The target is a cystatin-like protein from Elasmobranchii, the sharks and rays, and the sequence used may be a single domain of it. The site is a largely hydrophobic patch of strands with two neighbouring loops.

Target sequence: MAIDWQCRCAFIHIVFISVSTINQGLGSKSIHPHDKEVQNSLDFAVESFNTFSKDDHLFKVTRVVSARVEDLGGLLYILDAKLGRTQCRKGADENLTSCSSTEVAGLAKKFLCHFEVLSTFWRDEKYILQSNCKPLSRQE

Starting binder, a helical miniprotein of 75 residues: NEEREEEIFEELDRLLREALRTLDDPEAPREVLEELARMLASVDIASMSPEIRPQVLFIKRVLALLYARLAASAQ

Predicted starting complex, target first:
């Protein structure tokens, strides 16, 4: 049966109704990009991006496009950010903060990424709920 | 019964962590999420101690978000 994620699961509707219908459903609000938890969440998401990237160079955030927090008590961060390829190679044991962006034509790569980062407040653990990155056209 | 409440919370937390670890496989988290939902439906959150209730409420909200995002990604 193809009822995996296409199914409107009865259990989740029961639980969701008891919470969502009381609270009107709109849960996210803008948060300042320089907020400490926004930055921590971006660092975590970028580390994950670099871990799974097939590129031999590290990427870093070059601009935060938007930052939002979901009304769960401030623990879901919804982040849109531009990433840029740096001069630093993976495994070179370098601090990403000290890596400059690649300025050489043909080696520069940029992405527009959408990240959703969850933190459990009793364990101080972070999880990537979503990480979608699209290449940006030739723009410097 | 604080020991029972703590055991329930630890199992809910374990299931949540398992579901979160397997989000990249569209089939892997379904059974775990259904068990998490079943356990949450059997719990009277309002009667839980104040020390555990916020964590269980958070788990419930995250479960709702996971279902919504996974359903959206299936389209």
């Amino acid at each position: 049966m193809a009822i995996d994620w296409q199914c409107r699961c009865a259990f989740i509707h029961i639980v969701f109704i008891s919470v969502s219908t009381i609270n009107q459903g709109l849960g996210s609000k803008s948060i300042h990009p320089h907020d400490k938890e926004v930055q921590n969440s971006l660092d975590f998401a970028v580390e994950s991006f670099n871990t799974f990237s097939k590129d031999d160079h590290l990427f870093k955030v070059t601009r935060v496009v938007s930052a939002r927090v979901e009304d769960l008590g401030g623990l879901l961060y919804i982040l849109d950010a531009k990433l840029g390829r740096t001069q630093c190679r993976k495994g070179a044991d370098e601090n990403l903060t000290s890596c400059s962006s690649t300025e050489v034509a043909g080696l520069a790569k940029k992405f527009l990424c959408h990240f959703e980062v969850l933190s459990t407040f009793w364990r101080d653990e972070k999880y990537i709920l979503q990480s979608n990155c699209k290449p940006l056209s030739r723009q410097e | 019964n604080e020991e029972r409440e703590e055991e329930i919370f630890e199992e809910l937390d374990r299931l949540l962590r398992e579901a979160l670890r397997t989000l990249d496989d569209p089939e892997a988290p379904r059974e775990v999420l259904e068990e998490l939902a079943r356990m949450l439906a059997s719990v009277d959150i309002a009667s839980m101690s104040p020390e555990i209730r916020p964590q269980v409420l958070f788990i419930k909200r995250v479960l709702a978000l996971l279902y919504a995002r996974l359903a959206a990604s299936a389209q």

The target's strands present L76, L118, T120, Y127 and L129, along with the polar E116 and Q130. One loop carries L72, G73 and G74, and the other F121, W122 and R123. The binder meets this surface mainly with its first and third helices. All structures and changes in binding described here are computed, not measured.

The first variant edits the binder from F to W at position 58 and I to T at position 59, and predicted binding is reduced. In the starting design, these third-helix residues both touch target W122, and F58 also lies against target L72, L118, T120 and F121. The variant has no reliable modelled placement. A larger ring may crowd the site, or threonine may cover W122 poorly, but the two effects cannot be separated.

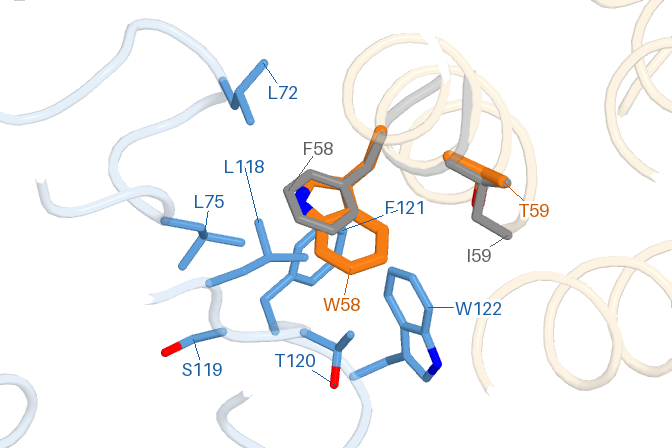
F to W at position 58 and I to T at position 59, overlaid on the earlier pose near target L72, L118 and W122, with old side chains gray, new ones orange and target residues blue. Throughout, dashed lines are the polar contacts of just the one model drawn; the text counts only contacts that most of the models share.

In a word, the prediction for K to Y at position 60 is neutral. This third-helix position trades a hydrogen bond to target S18 for packing against target I17, and the binder shifts. Neither contact, both outside the main patch, seems preferable. The starting design remains the current lead.

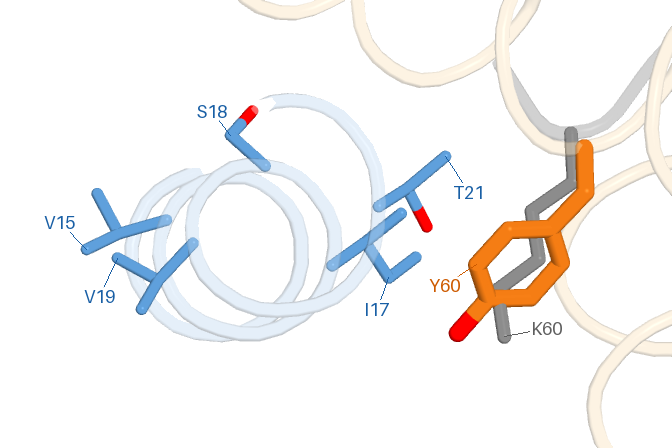
K to Y at position 60, beside target I17 and S18.

Under F to V at position 58 with K to Y at position 60, the expected affinity hardly moves. Valine reaches only target G73 and W122, Y60 grazes target F11, and the repositioned binder brings its L65 against target I22. Since the tyrosine is neutral alone, the broad contacts of F58 appear to be dispensable. Neither edit is kept.

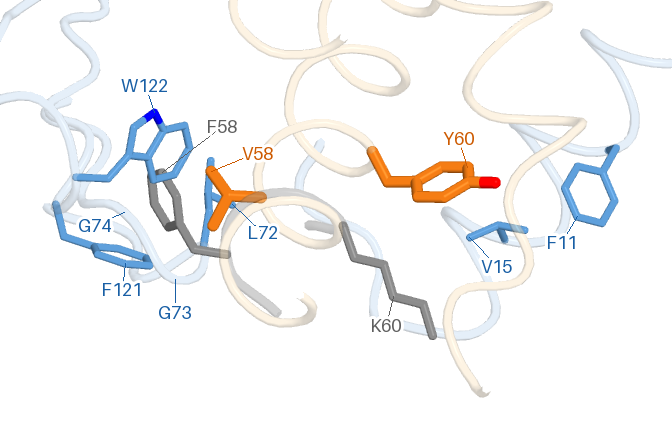
F to V at position 58 and K to Y at position 60, with target F11, G73 and W122.

Binding after V to L at position 62 is predicted to weaken. Binder V62 rests on target L118 from the middle of the third helix, and with leucine no dependable arrangement emerges. Both side chains are hydrophobic, so size or shape is the likely problem.

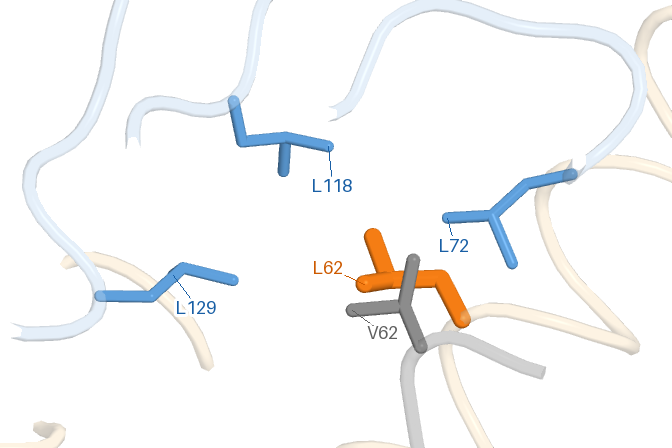
V to L at position 62, among target L72, L118 and L129.

For P to D at position 29 with L to F at position 66, the computed verdict is worse. P29, in the second helix, has no lasting target contact, while L66, in the third, just brushes target L129. The variant cannot be placed with confidence, so the contacts do not show which edit is responsible.

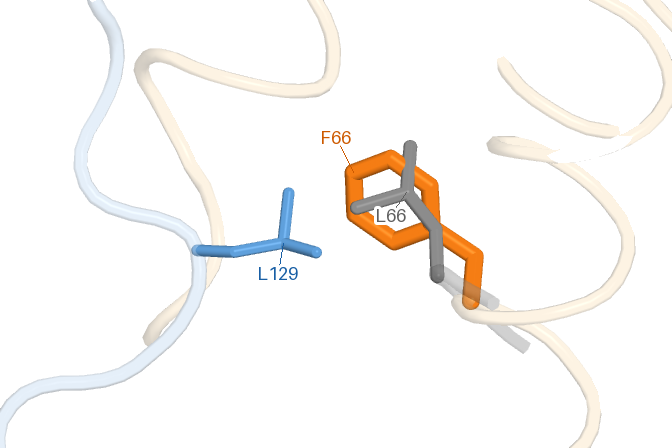
L to F at position 66, next to target L129.

With Q to F at position 55 and A to N at position 74, modelled affinity stays about level. Binder Q55 touches target F121 and W122, whereas phenylalanine touches I12 and W122. Position 74 stays out of the interface. As the binder shifts, its R17 gains a salt bridge to target E125, but F58 loses target F121 and I59 loses target W122. These changes may cancel, and the current lead stands.

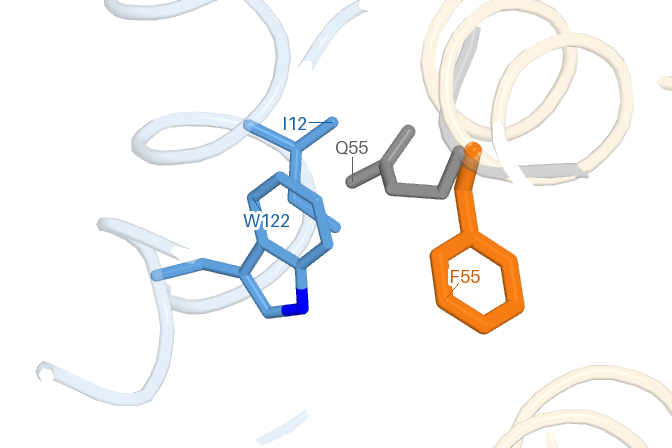
Q to F at position 55 near target I12 and W122, with the old binder overlaid on the new pose.

Predicted binding after F to R at position 58 is reduced. The phenyl ring lies among target L72, L118, F121 and W122, and the arginine variant finds no convincing fit. Burying a charge in these nonpolar surroundings is probably costly.

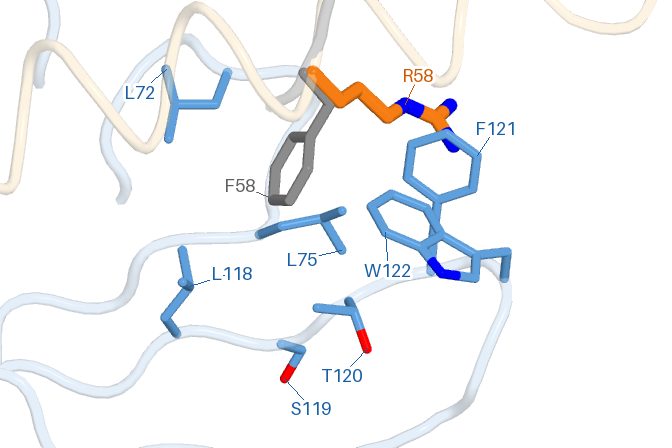
F to R at position 58, overlaid on the earlier pose among target L72, L118, F121 and W122.

Neutral sums up the prediction for K to H at position 60 with L to H at position 70. The hydrogen bond from K60 to target S18 and the packing of L70 against target W5 both disappear, and neither histidine finds a steady partner. These contacts near the start of the target chain therefore seem to contribute little. The edits are set aside.

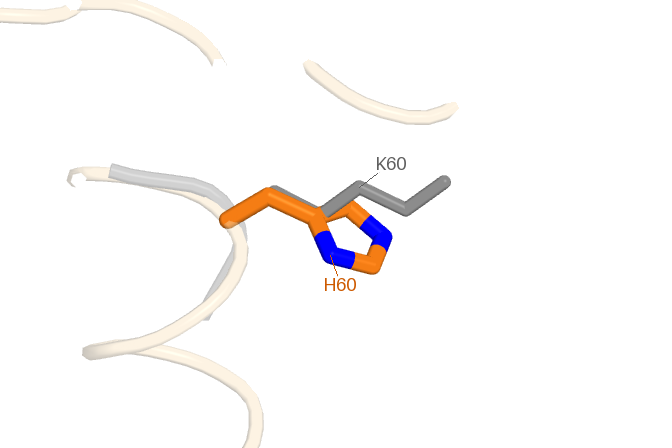
K to H at position 60, with the old binder overlaid on the new pose and no target residue close enough to draw.

Under A to R at position 68 and R to K at position 69, computed affinity moves upward. Position 68 has no steady contact before or after. In a shifted pose, K69 keeps the salt bridge to target E116 and adds packing against target L129 and a hydrogen bond to target Q130. Lysine's flexible carbon chain and charged tip plausibly suit this mixed surface, though its effect is not isolated. Both edits enter the current lead.

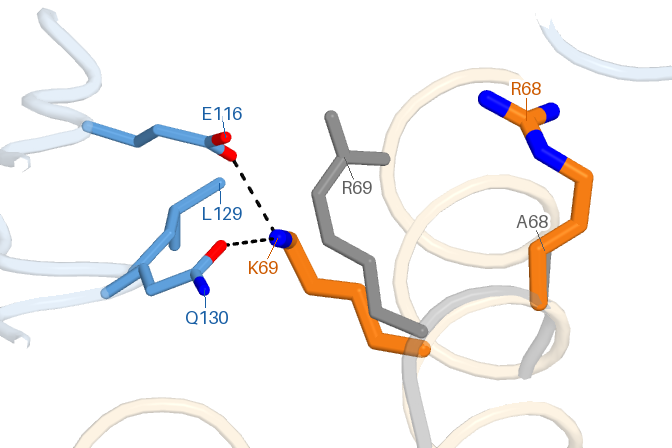
R to K at position 69 and A to R at position 68, with target E116, L129 and Q130 and the old binder overlaid on the new pose.

After L to F at position 16 and F to A at position 58, predicted binding is improved. L16 has no steady contact, but F16 reaches target W122 from the first helix. Alanine gives up much of the old ring's footprint, retaining target G73 and W122. The binder resettles, with E10 pairing with target R123 and V62 meeting target L72, while D13 stops packing against W122. Moving aromatic bulk from one helix to the other may seat the loops better. The pair is carried forward.

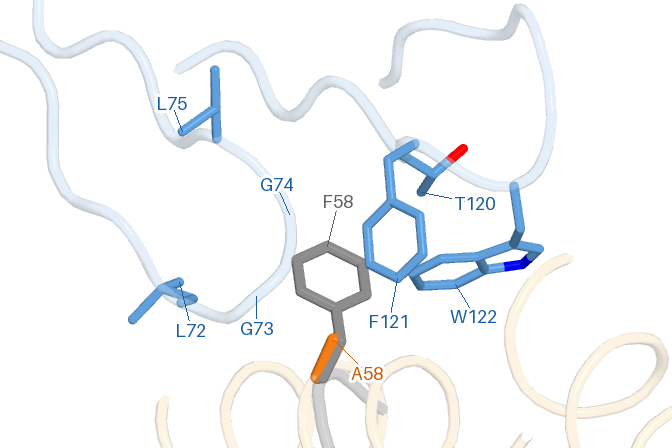
F to A at position 58, facing target L72, G73, G74 and W122.

The prediction for E to Q at position 10 with R to K at position 17 is much worse. Binder E10 loses its salt bridge to target R123, which glutamine only skims. K17, like the arginine it replaces, holds a positive charge against R123. Removing an attraction while leaving that repulsion could explain the drop, although the pose also changes and neither edit is tested alone.

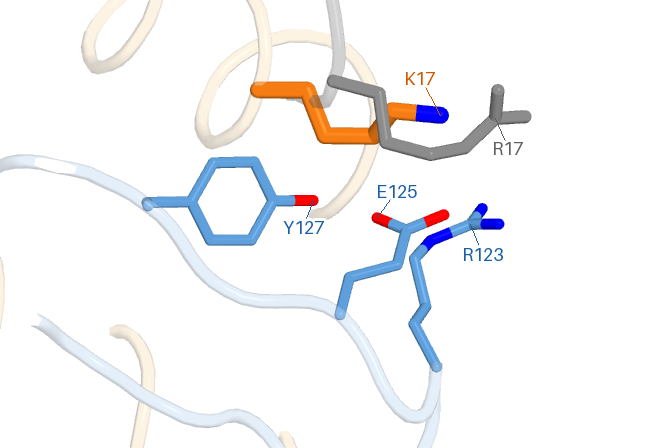
R to K at position 17, near target R123, E125 and Y127.

Under R to K at position 17 and A to F at position 58, expected affinity falls sharply. K17 gains a salt bridge to target E125 but remains near R123. The restored ring spreads over both target loops and L118, and binder Q55 exchanges packing on target F121 for a hydrogen bond to W122. Meanwhile, W122 loses its hydrogen bond to binder D13 and its packing with F16. The ring may be displacing W122 from the first helix, but K17, shared with the previous variant, could also be responsible.

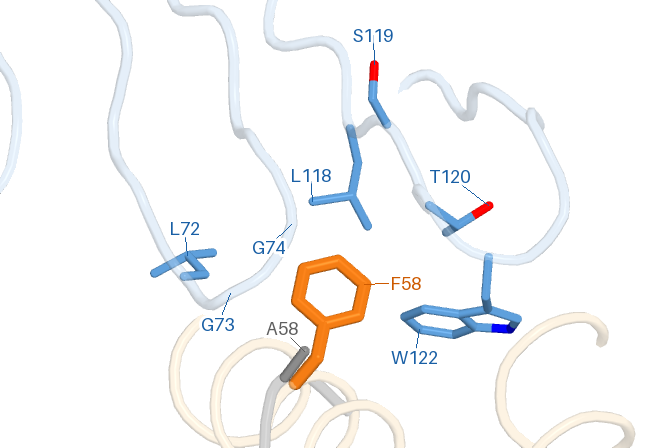
A to F at position 58, against target L72, G73, L118 and W122.

Modelled binding after L to G at position 20 is greatly reduced. Binder L20 lies against target Y127, and without it no trustworthy pose is found. Glycine removes the hydrophobic contact and may also loosen the first helix.

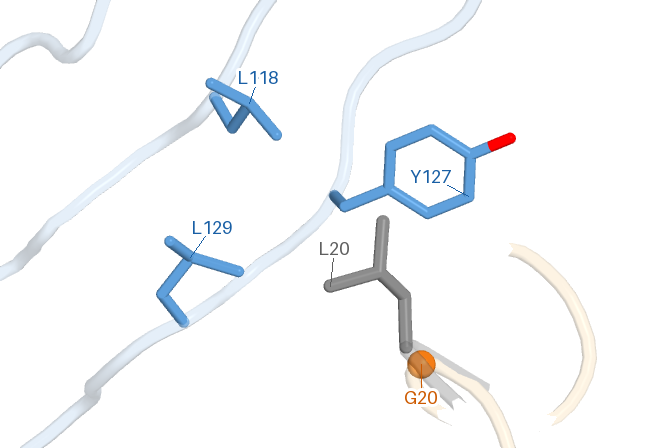
L to G at position 20, overlaid on the earlier pose beside target L118, Y127 and L129.

A to Q at position 64 comes out neutral in the prediction. Alanine has no regular partner, while glutamine reaches from the third helix to hydrogen bond with target S20 in a shifted pose. Such a bond may do little more than replace one to water. The edit is not kept.

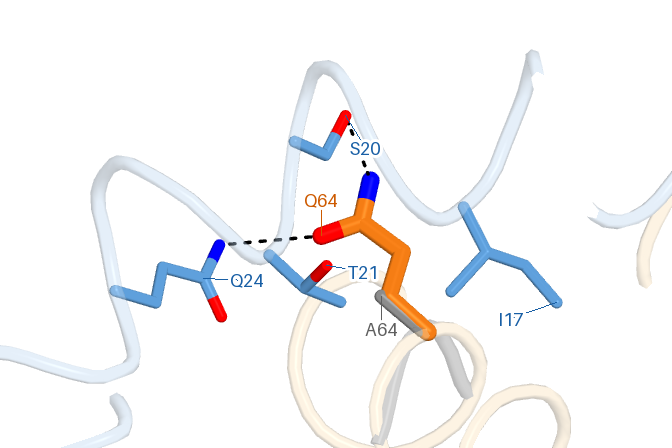
A to Q at position 64 near target S20 and T21, with the old binder overlaid on the new pose.

With R to V at position 17 and R to N at position 61, predicted affinity rises. V17 packs against target R123 and Y127 without arginine's like charge. N61 preserves both the packing on target L72 and the hydrogen bond to its backbone. The binder shifts, bringing F16 onto target T120 and breaking the salt bridge between E10 and target R123. Relief of repulsion is a reasonable explanation, though the credit belongs to the pair, and both join the current lead.

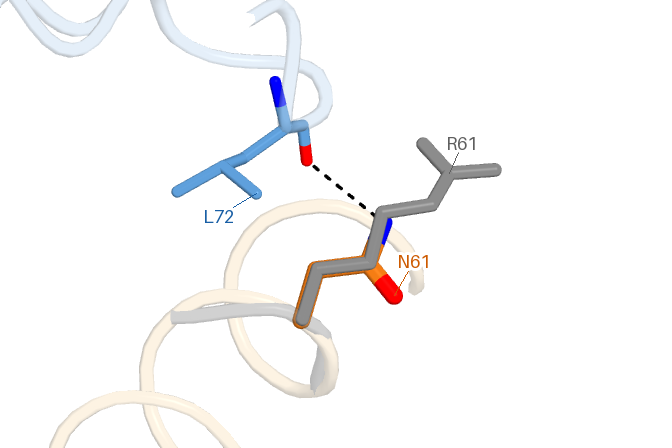
R to N at position 61 beside target L72, with the old binder overlaid on the new pose.

Binding after D to N at position 13 and A to L at position 58 is computed to be far weaker. D13 hydrogen bonds to target W122 and forms a salt bridge with R123, whereas uncharged asparagine scarcely reaches R123. Leucine adds contacts with target L72, G74 and T120, but binder F16 loses target T120 and W122, and V17 loses R123. A regained salt bridge from E10 to R123 and a hydrogen bond from Q55 to W122 do not compensate. The lost charge, the added bulk or both may be at fault.

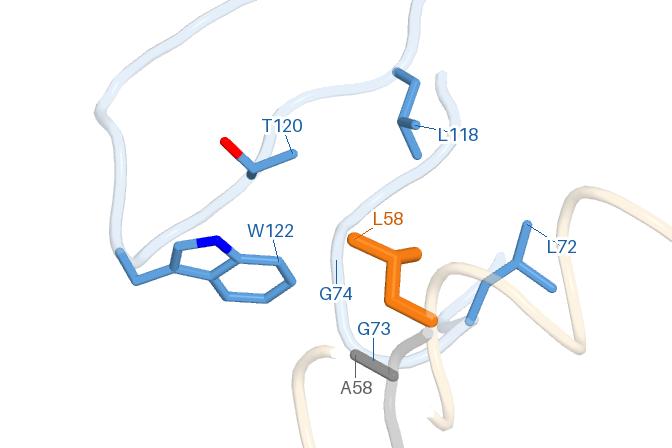
A to L at position 58, among target L72, G73, G74, T120 and W122.

For I to L at position 59, the prediction in a word is better. Both side chains pack against target W122, but the binder settles differently. Its F16 leaves W122 and gains target L118, R123 and Y127, while V17 releases R123 and Q55 releases W122. Moving the side chain's branch point apparently lets the first helix sit better on the strands. The edit is adopted.

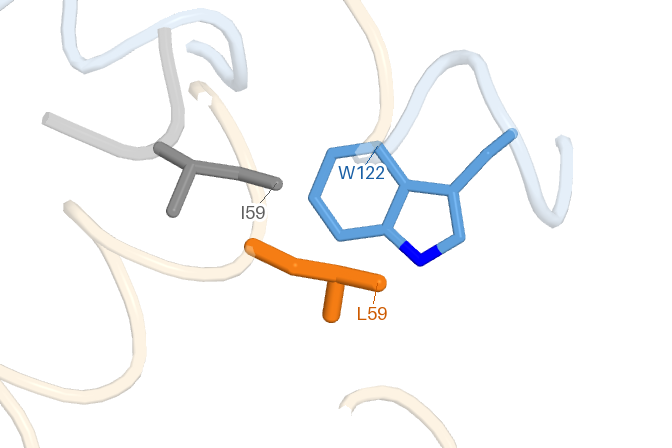
I to L at position 59, against target W122.

Under A to P at position 46, modelled affinity is essentially unmoved. This binder loop position has no persistent target contact with either residue. Proline seems tolerated, but the current lead keeps alanine.

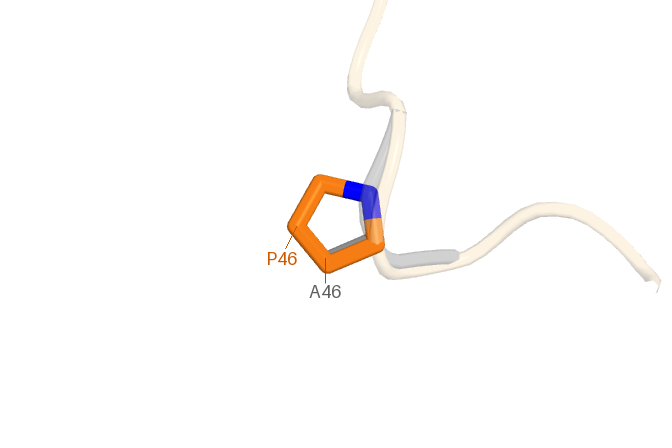
A to P at position 46, with the old binder overlaid on the new pose and no target residue near enough to draw.

Predicted binding after L to R at position 23 and K to H at position 60 is strongly reduced. L23, on the first helix, covers target L129, while arginine instead hydrogen bonds to the backbone of target I128. H60 touches target V19, where K60 now has no steady partner. In the altered pose, binder A64 meets the target's F16 and A58 loses target F121. Histidine at 60 appeared in an earlier neutral variant, so the lost leucine is the likelier cause, though unproven.

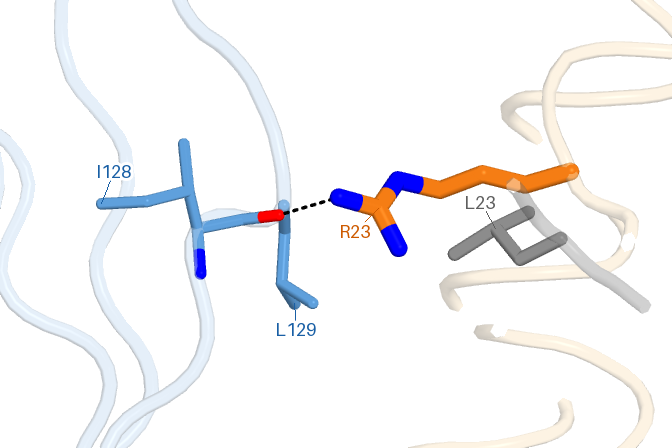
L to R at position 23, beside target I128 and L129.

The best design overall carries L to F at position 16, R to V at 17, F to A at 58, I to L at 59, R to N at 61, A to R at 68 and R to K at 69. It is predicted to bind far better than the start, and its interface is modelled with confidence.

Its sequence: NEEREEEIFEELDRLFVEALRTLDDPEAPREVLEELARMLASVDIASMSPEIRPQVLALKNVLALLYRKLAASAQ

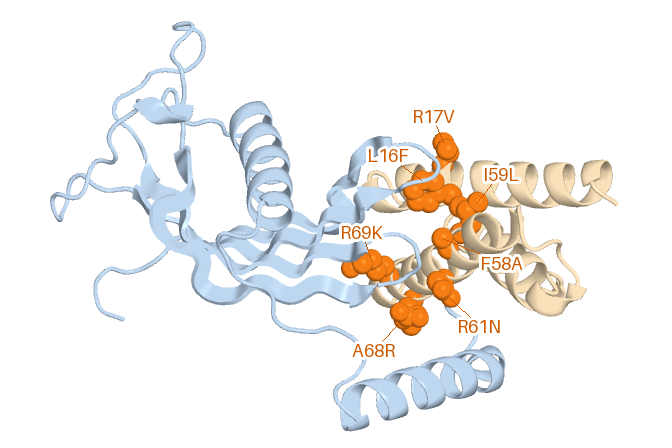
The whole final complex, with the target pale blue, the binder pale orange and side chains that differ from the start as orange spheres.

On the binder's first helix, the predictions favor F9 against target W122, an acidic D13 bridging W122 and R123, and an aromatic F16 over L118, R123 and Y127. Position 17 is uncharged in the best design, and leucines at 20 and 23 cover target Y127 and L129. On the third helix, they favor a small A58 against the target loops, in combination with F16, along with leucine at 59 on W122 and a compact valine at 62 on L72 and L118. Binder N61 holds the backbone of target L72, and K69 engages E116, L129 and Q130. Binder Q55, L65 and L66 complete the surface against target F121, L76 and L129.

The predictions argue against arginine at 58, leucine at 62 and glycine at 20. With less certainty, because the edits come in pairs, they also discourage bulk at 58 once F16 is present, loss of the acid at 13, and positive charge at 17 or 23. Added contacts with the early part of the target chain bring no predicted benefit, so the patch around target W122, L118, Y127 and L129 is the better place to work.